The target was a bacterial ABM (antibiotic biosynthesis monooxygenase) domain-containing protein. Its binding site spanned helical surfaces and the loops beside them, mixing small, exposed residues with scattered charges. The binder was an antibody Fv, with VH and VL each numbered sequentially.

Target sequence: MIIVTGHAIARPDTEAKVEHLAVEHVLRSRAEPGCVSHEVSRDVLQPLRFVFVERWGDMATLQAHFRLEASRKFAHAIAGLCDASPQMAIYQADAIHTGG

Starting design: VH: EVQLLESGGGLVQPGGSLRLSCAASGFTFSDYYMSWVRQAPGKGLEWVSSILKKGEYTYYADSVKGRFTISRDNSKNTLYLQMNSLRAEDTAVYYCARWGVSDDGSYAGLDVWGQGTTVTVSS VL: QAVLTQPASLSASPGASASLTCTLRSGLRVRLFVIYWYQQKPGSPPQYLLRYLSDSDKQQGSGVPSRFSGSKDASANAGILLISGLQSEDEADYYCMIVQRAKSVFGGGTKLTVL

Co-folded model of the target and the binder:
């Protein structure tokens, strides 16, 4: 399992556009055959900070997602709407299940 | 010319096994996600299974999980479906299908299908 | 508890429009899904028509005429396939599909008859 975490901090004047692009990207990404989950949330303590949490089957699937033109256009558009560069970290992880 | 050709269908008794093959040509097979989709006589489409590009991760419909195994051999450009513990409700035409990528670099659904191979499970 | 529900049949006249619905079950919201559409003629495998997320995020399949289009009806919780200027060759079965947690789910299909 590949886990991706990331965030983008919108400007006050770009907040609505960042939200719109983030939602479209999440919903499009969820339809990709290798996407297990893709979510975006606001940080309640920093409302302009959009936080992404993603789960992908393997690294090859995530790399294919990055190569999609729609994904690259999203990344470019978001970078132009934020003063600081958006951040991303990629982890290889296995679920640890605790008995119920 | 992009093509998928299924083989290995036939008549089998309940509890039996079959292995379906799907030969791919005209495209770089290892670049694509693949699925099996079946259609029972006079019925609609039912997704059966999907496999990621490297073959390490697989997904199954609940109706076949534990009985069917999807696999691929990228060196032979071939997709497989091993079907065990077959039941009458597994009777269908089985299609091999490719997940496409459109000109805008996004997924285009199941854009190439084979002609199908028929599996009949009957006493 | 079908995930996607399509009417079993629909009839329309040549030159008219047909609106094919794909209704998501309660607990799913059509706004949150990409809706894929396929056409199947008797004796043939399905063909990919198009996908629709929104007016700004949609894609037409290769060689699919522009008279085929996708949309959504949020009040009905449904994806819509619109076929305008109906021709006799549009007589076929039509399936919707969504992807949910890396699994594909098809609707039951609609048989379109052009009279």
């Amino acid at each position: 399992m590949i886990i991706v975490t990331g965030h983008a901090i919108a400007r006050p004047d770009t907040e609505a556009k960042v939200e719109h692009l983030a939602v479209e990207h999440v919903l499009r990404s969820r339809a990709e055959p290798g996407c297990v989950s893709h979510e975006v949330s606001r940080d309640v303590l920093q409302p302009l900070r959009f936080v992404f949490v993603e789960r992908w089957g393997d690294m090859a699937t995530l790399q294919a997602h990055f190569r999609l033109e729609a994904s690259r256009k999203f990344a470019h558009a978001i970078a132009g709407l934020c003063d600081a560069s958006p951040q991303m970290a990629i982890y290889q992880a296995d679920a640890i299940h605790t008995g119920g | 010319e992009v093509q998928l050709l299924e083989s290995g269908g036939g008549l089998v008794q309940p509890g039996g096994s079959l292995r379906l093959s799907c030969a791919a040509s005209g495209f770089t097979f290892s670049d694509y996600y693949m699925s099996w989709v079946r259609q029972a006589p006079g019925k609609g489409l039912e997704w059966v299974s999907s496999i990621l590009k490297k073959g390490e991760y697989t997904y199954y419909a609940d109706s076949v999980k534990g009985r069917f195994t999807i696999s691929r051999d990228n060196s032979k450009n071939t997709l497989y479906l091993q079907m065990n513990s077959l039941r009458a409700e597994d009777t269908a035409v089985y299609y091999c299908a490719r997940w496409g990528v459109s000109d805008d670099g996004s997924y285009a659904g199941l854009d190439v299908w084979g002609q199908g191979t028929t599996v009949t499970v009957s006493s | 508890q079908a995930v996607l529900t399509q009417p079993a049949s629909l009839s329309a006249s040549p030159g008219a429009s047909a609106s094919l619905t794909c209704t998501l079950r309660s607990g799913l919201r059509v706004r949150l899904f990409v809706i894929y559409w396929y056409q199947q003629k008797p004796g043939s495998p399905p063909q990919y028509l198009l996908r629709y997320l929104s007016d700004s995020d949609k894609q037409q399949g290769s060689g699919v005429p522009s008279r085929f289009s996708g949309s959504k009806d949020a009040s009905a919780n449904a994806g819509i396939l619109l076929i305008s200027g109906l021709q006799s060759e549009d007589e076929a079965d039509y399936y919707c599909m969504i992807v949910q947690r890396a699994k594909s789910v098809f609707g039951g299909g609609t048989k379109l008859t052009v009279l």

All structures and outcomes here were computed, not measured, with each substitution judged by how a model rated the predicted interface. Each round built on the best design so far, called the reference.

## Round 1: VL L53Y

VL Leu53, in CDR-L2, rested against the target's helical Leu27 and Arg28. With L53Y, the modelled interaction became far weaker. The variant could not be placed reliably, perhaps because the ring was too bulky for this spot.

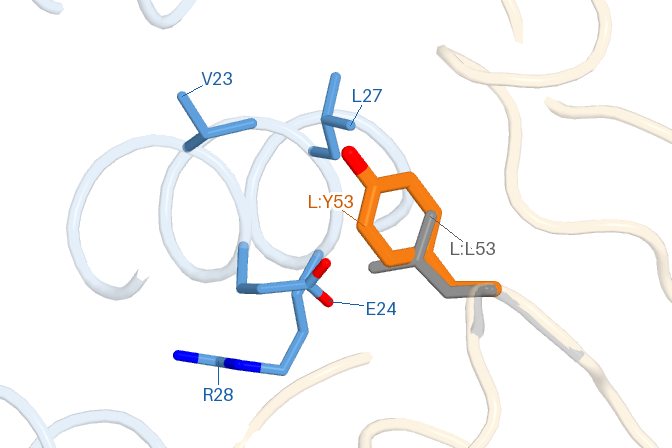
VL L53Y overlaid on the reference pose, with the old side chain gray, the new one orange and target Val23, Glu24, Leu27 and Arg28 blue. In every panel, a dashed line is a polar contact in that particular model; some don't hold up in repeat predictions, and the text doesn't count them.

## Round 2: VL R31A

R31A shortened a CDR-L1 arginine that only grazed target Val23 and Leu27. The variant ranked worse. Its binding position was uncertain, a cost those faint contacts did not explain.

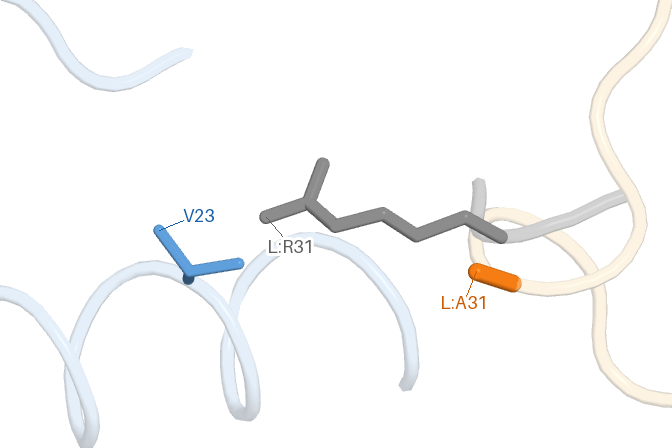
VL R31A beside target Val23.

## Round 3: VH L52S+E56G

In CDR-H2, Leu52 touched target Gly57, while Glu56 sat near the similarly negative target Asp58. L52S+E56G was predicted to be beneficial and became the reference.

Ser52 hydrogen-bonded to Asp58, which Gly56 only brushed. VH Lys53 gained contact with target Ala64, and VH Tyr57 lost its hydrogen bond to the backbone of target Met1. Giving Asp58 a partner and removing a repelling charge may both have helped.

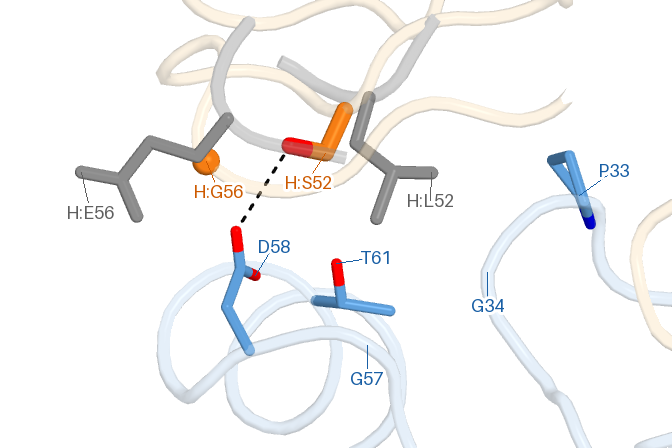
VH L52S+E56G with target Gly57, Asp58 and Thr61.

## Round 4: VH K54I + VL V99D

These substitutions replaced VH Lys54, which lay against target Ala60, and VL Val99, which met target Ala31 from CDR-L3. The pair scored far below the reference. No dependable complex emerged. Burying a carboxylate beside Ala31 was a plausible cause, though this round could not separate the two changes.

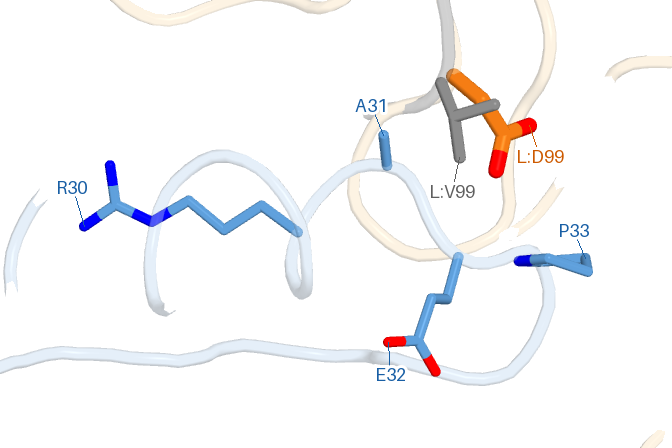
VL V99D overlaid on the reference pose, near target Arg30 through Pro33.

## Round 5: VL L32I+D57H

VL Leu32 contacted target Leu27, and VL Asp57 formed a salt bridge with target Arg28. L32I+D57H was predicted to be neutral and was not kept. Ile32 preserved the hydrophobic contact, while His57 leaned on target Glu24 and hydrogen-bonded to it, possibly making up for the lost bridge.

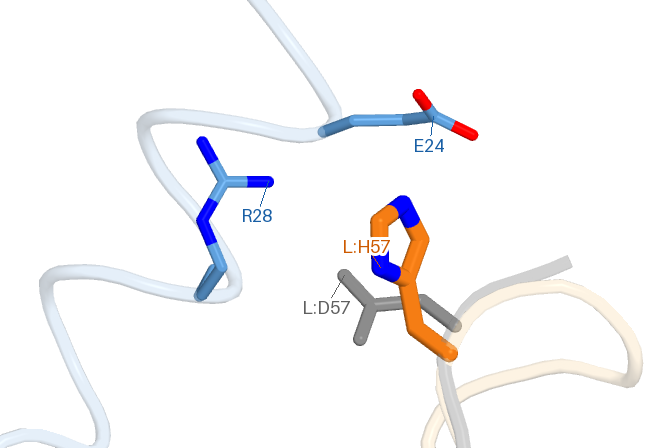
VL D57H with target Glu24 and Arg28.

## Round 6: VH W99L+Y107P

In CDR-H3, Trp99 and Tyr107 both pressed against target Pro33, and the tyrosine also reached target Glu32 and Leu68. W99L+Y107P was computed to be strongly unfavorable. The Fv's placement became unreliable. Aromatic faces pair well with proline rings, so losing both probably hurt, and the new proline may also have distorted the loop.

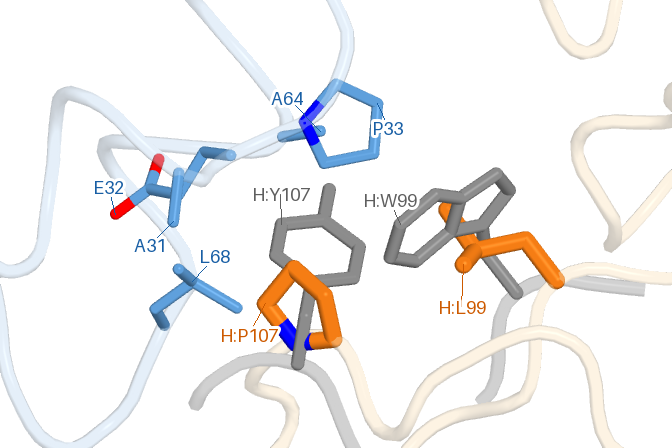
VH W99L+Y107P near target Glu32, Pro33 and Leu68.

## Round 7: VH W99F

W99F exchanged the tryptophan on target Pro33 for another aromatic residue. The modelled interaction got weaker. Phe99 still met Pro33, but the salt bridge from VL Asp57 to target Arg28 disappeared. The larger indole may have covered the proline better or helped seat the Fv.

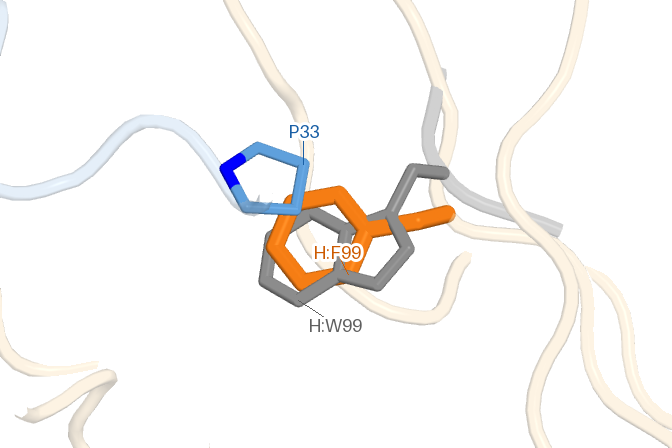
VH W99F beside target Pro33.

## Round 8: VL R31V+V99F

VL Arg31 skimmed target Leu27, and VL Val99 sat against target Ala31. With R31V+V99F, the design ranked far worse. The predicted complex was too uncertain to interpret, although round 2 suggested that losing the arginine contributed.

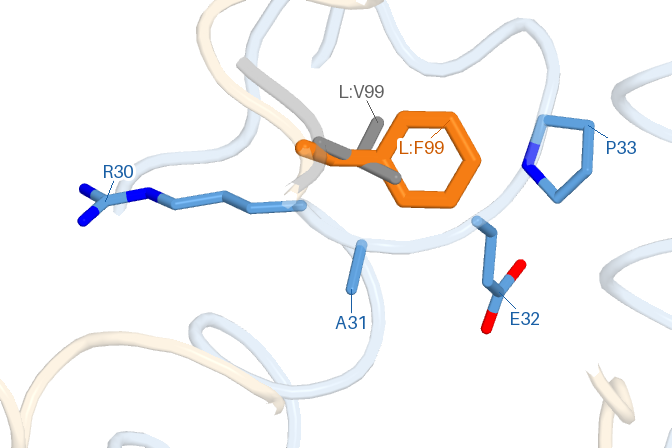
VL V99F near target Arg30 through Pro33.

## Round 9: VH G56K + VL L53F

This pair enlarged VH Gly56, at the edge of target Asp58, and VL Leu53, which touched target Leu27. It was predicted to be highly deleterious. Without a trustworthy structure, no lysine pairing with Asp58 could be established. An aromatic ring at VL 53 may have crowded the helix, as suspected in round 1.

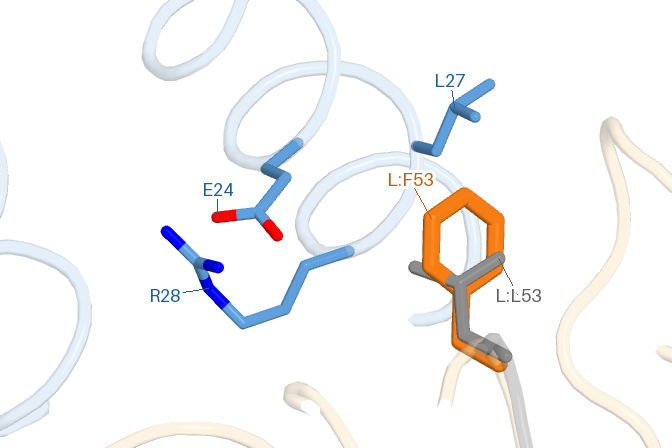
VL L53F overlaid on the reference pose, with target Glu24, Leu27 and Arg28.

## Round 10: VL V99F

Here V99F alone replaced the valine facing target Ala31. It scored below the reference. Phe99 reached both Ala31 and target Pro33, and VH Lys53 no longer sat near target Arg67. These apparent gains did not explain the result, though the ring may have been too large to fit comfortably.

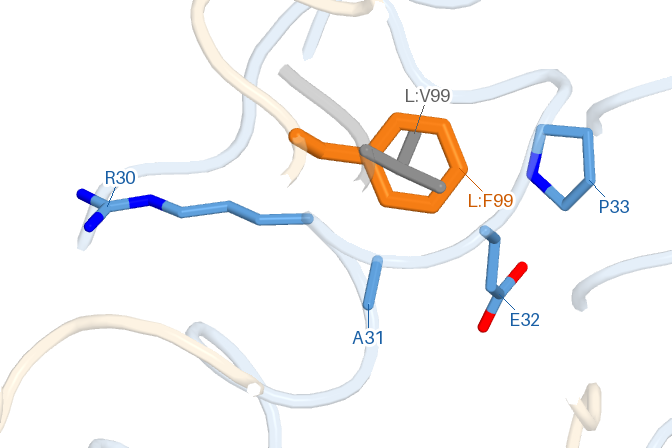
VL V99F with target Ala31, Pro33 and their neighbors.

## Round 11: VH Y33S+S106P

Tyr33 in CDR-H1 covered target Pro33 and Gly34, while Ser106 in CDR-H3 made only glancing contact with target Arg28. Y33S+S106P left the modelled interaction much weaker. No clear binding arrangement was found. Lost aromatic cover, a stiffened CDR-H3, or both could have been responsible.

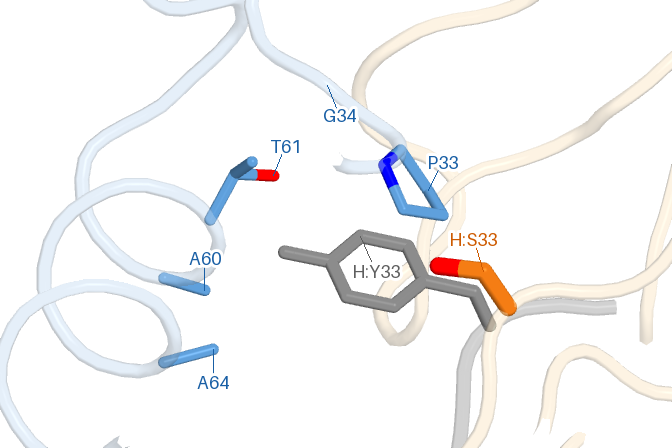
VH Y33S near target Pro33, Gly34 and Thr61.

## Round 12: VH K53Q

VH Lys53 touched target Ala64 and lay near target Arg67, another positive residue. K53Q ranked far better and became the reference.

Gln53 only brushed target Ala60, Thr61 and Ala64. However, the backbone of VH Gly56 now hydrogen-bonded to target Asp58, and VH Tyr57 settled against that aspartate. Removing the repulsion probably let CDR-H2 sit more snugly.

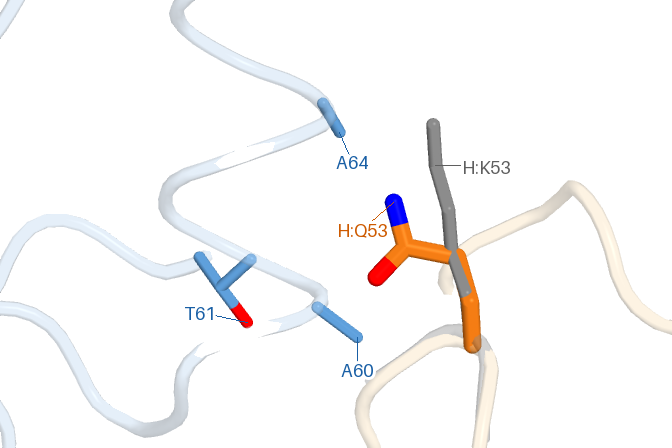
VH K53Q with target Ala60, Thr61 and Ala64.

## Round 13: VH G56Y

G56Y added a ring where the glycine backbone had bonded to target Asp58. The change was computed to be unfavorable. Tyr56 lay against Asp58 without that hydrogen bond, suggesting that glycine's small size or backbone freedom was worth more than added surface.

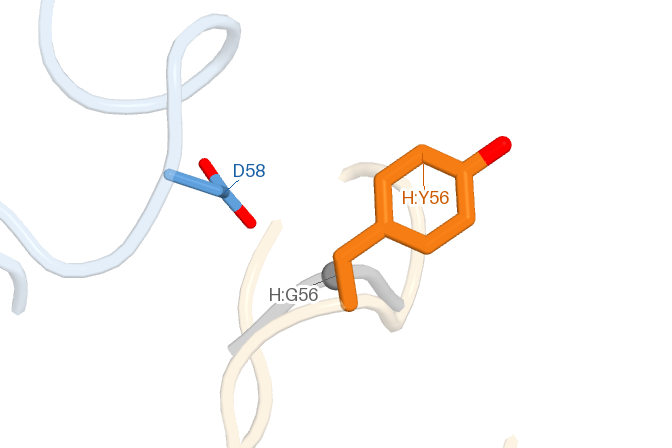
VH G56Y beside target Asp58.

## Round 14: VH G56D + VL D57S

These substitutions altered the same glycine by target Asp58 and the VL aspartate paired with target Arg28. The variant ranked worse.

VH Asp56 put negative charge against Asp58, and VH Tyr57 lost its packing and backbone hydrogen bond there. VL Ser57 scarcely reached Arg28. Since round 5 had tolerated losing the salt bridge, the disturbed CDR-H2 seemed the likelier cause.

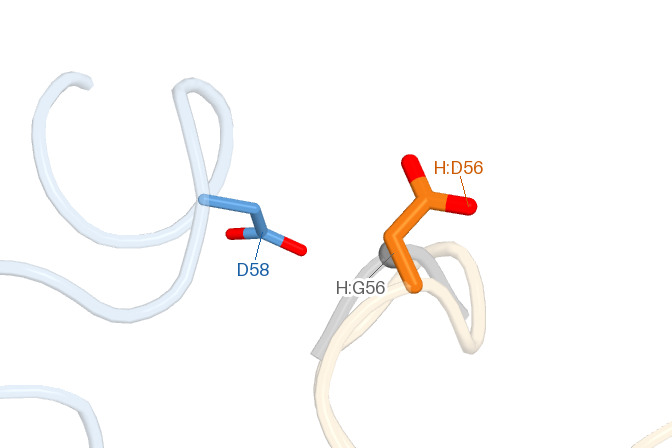
VH G56D beside target Asp58.

## Round 15: VH K54D

K54D reversed the charge of the lysine resting on target Ala60. The modelled interaction got stronger, and the variant became the reference.

Asp54 sat near target Asp58, and VH Gly56 lost its backbone hydrogen bond, so local contacts did not explain the gain. Elsewhere, VH Tyr57 now touched target Gly34, and VH Tyr59 hydrogen-bonded to that glycine's backbone. A loop adjustment may have outweighed the repulsion.

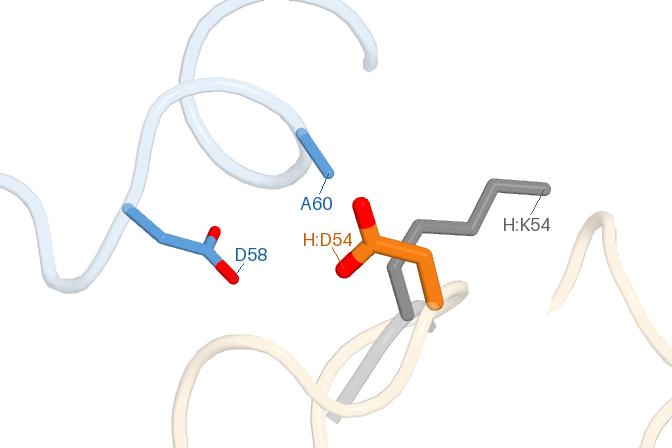
VH K54D with target Asp58 and Ala60.

## Round 16: VH G105Y

Gly105 in CDR-H3 made backbone-to-backbone hydrogen bonds with target Glu69 and Ala70. G105Y scored about level with the reference and was not carried forward. Tyr105 contacted both residues but kept only the bond to Ala70, apparently an even trade.

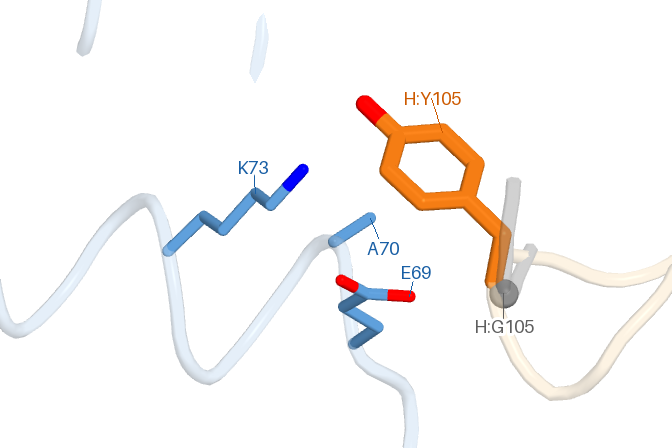
VH G105Y near target Glu69, Ala70 and Lys73.

## Round 17: VH S52I

S52I replaced the serine hydrogen-bonded to target Asp58. It was predicted to be strongly deleterious. Ile52 hardly engaged Asp58 or target Thr61. VH Tyr33 lost its packing against Thr61, and VH Tyr57 lost its contact with target Gly34 and its backbone bond to Asp58. The small hydroxyl side chain had probably organized this whole patch.

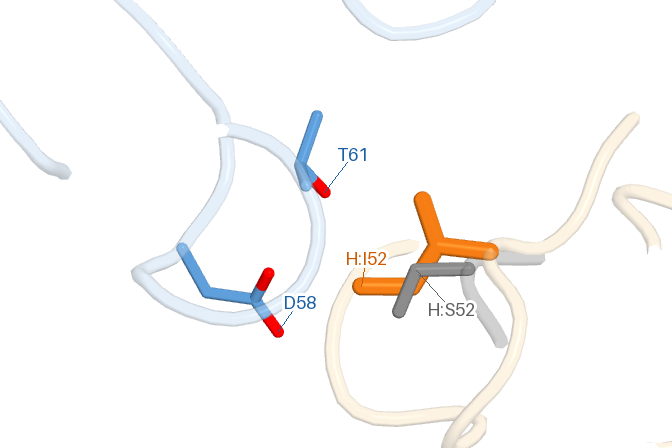
VH S52I with target Asp58 and Thr61.

## Round 18: VL V99D

V99D, this time alone, changed the valine against target Ala31. The design scored far below the reference. Asp99 still touched Ala31. VH Tyr33 gained a hydrogen bond to the backbone of target Gly34 but lost its hold on target Thr61, and VH Tyr57 came away from Gly34. Burying an unpaired charge was the likely penalty.

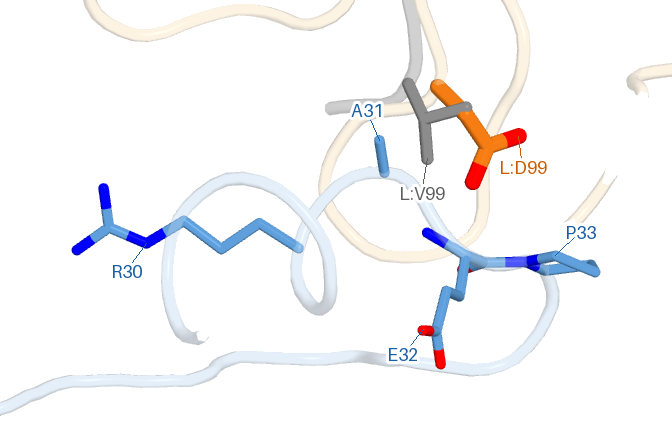
VL V99D near target Arg30 through Pro33.

## What the predictions favored

The best design came from round 15. It carried VH L52S+K53Q+K54D+E56G with VL unchanged, ranked far better than the start, and had a confidently predicted interface.

Final design: VH: EVQLLESGGGLVQPGGSLRLSCAASGFTFSDYYMSWVRQAPGKGLEWVSSISQDGGYTYYADSVKGRFTISRDNSKNTLYLQMNSLRAEDTAVYYCARWGVSDDGSYAGLDVWGQGTTVTVSS VL: QAVLTQPASLSASPGASASLTCTLRSGLRVRLFVIYWYQQKPGSPPQYLLRYLSDSDKQQGSGVPSRFSGSKDASANAGILLISGLQSEDEADYYCMIVQRAKSVFGGGTKLTVL

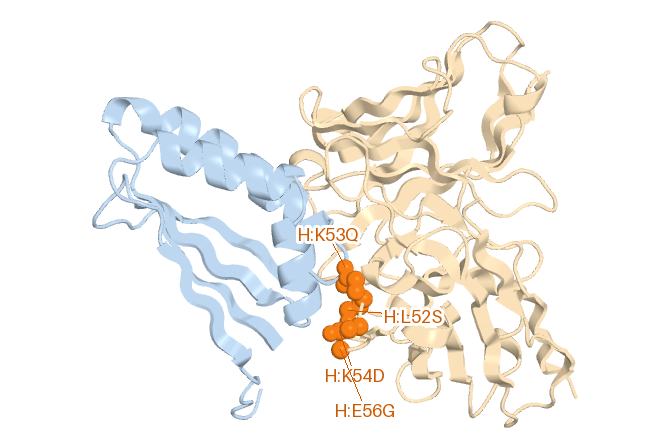
The final complex, with the target pale blue, the binder pale orange and side chains that differ from the start as orange spheres.

The predictions favored aromatic cover for target Pro33, supplied by VH Tyr33, Trp99 and Tyr107, although only Trp99 was varied alone. Around target Asp58, they favored a small hydrogen-bond donor at VH 52 and glycine at VH 56, with VH Tyr57 and Tyr59 reaching target Gly34. Neutral glutamine at VH 53 and aspartate at VH 54 both ranked above lysine.

Along the target helix bearing Leu27 and Ala31, the preference was for modest aliphatic side chains, namely VL Leu53 and Val99. VL Arg31 was worth keeping despite its slight contact, whereas VL 32, VL 57 and VH 105 showed some tolerance.

The predictions argued against aromatic rings at VL 53 or 99, negative charge against target Ala31, hydrophobic bulk at VH 52, larger residues at VH 56, and positive charge near target Arg67.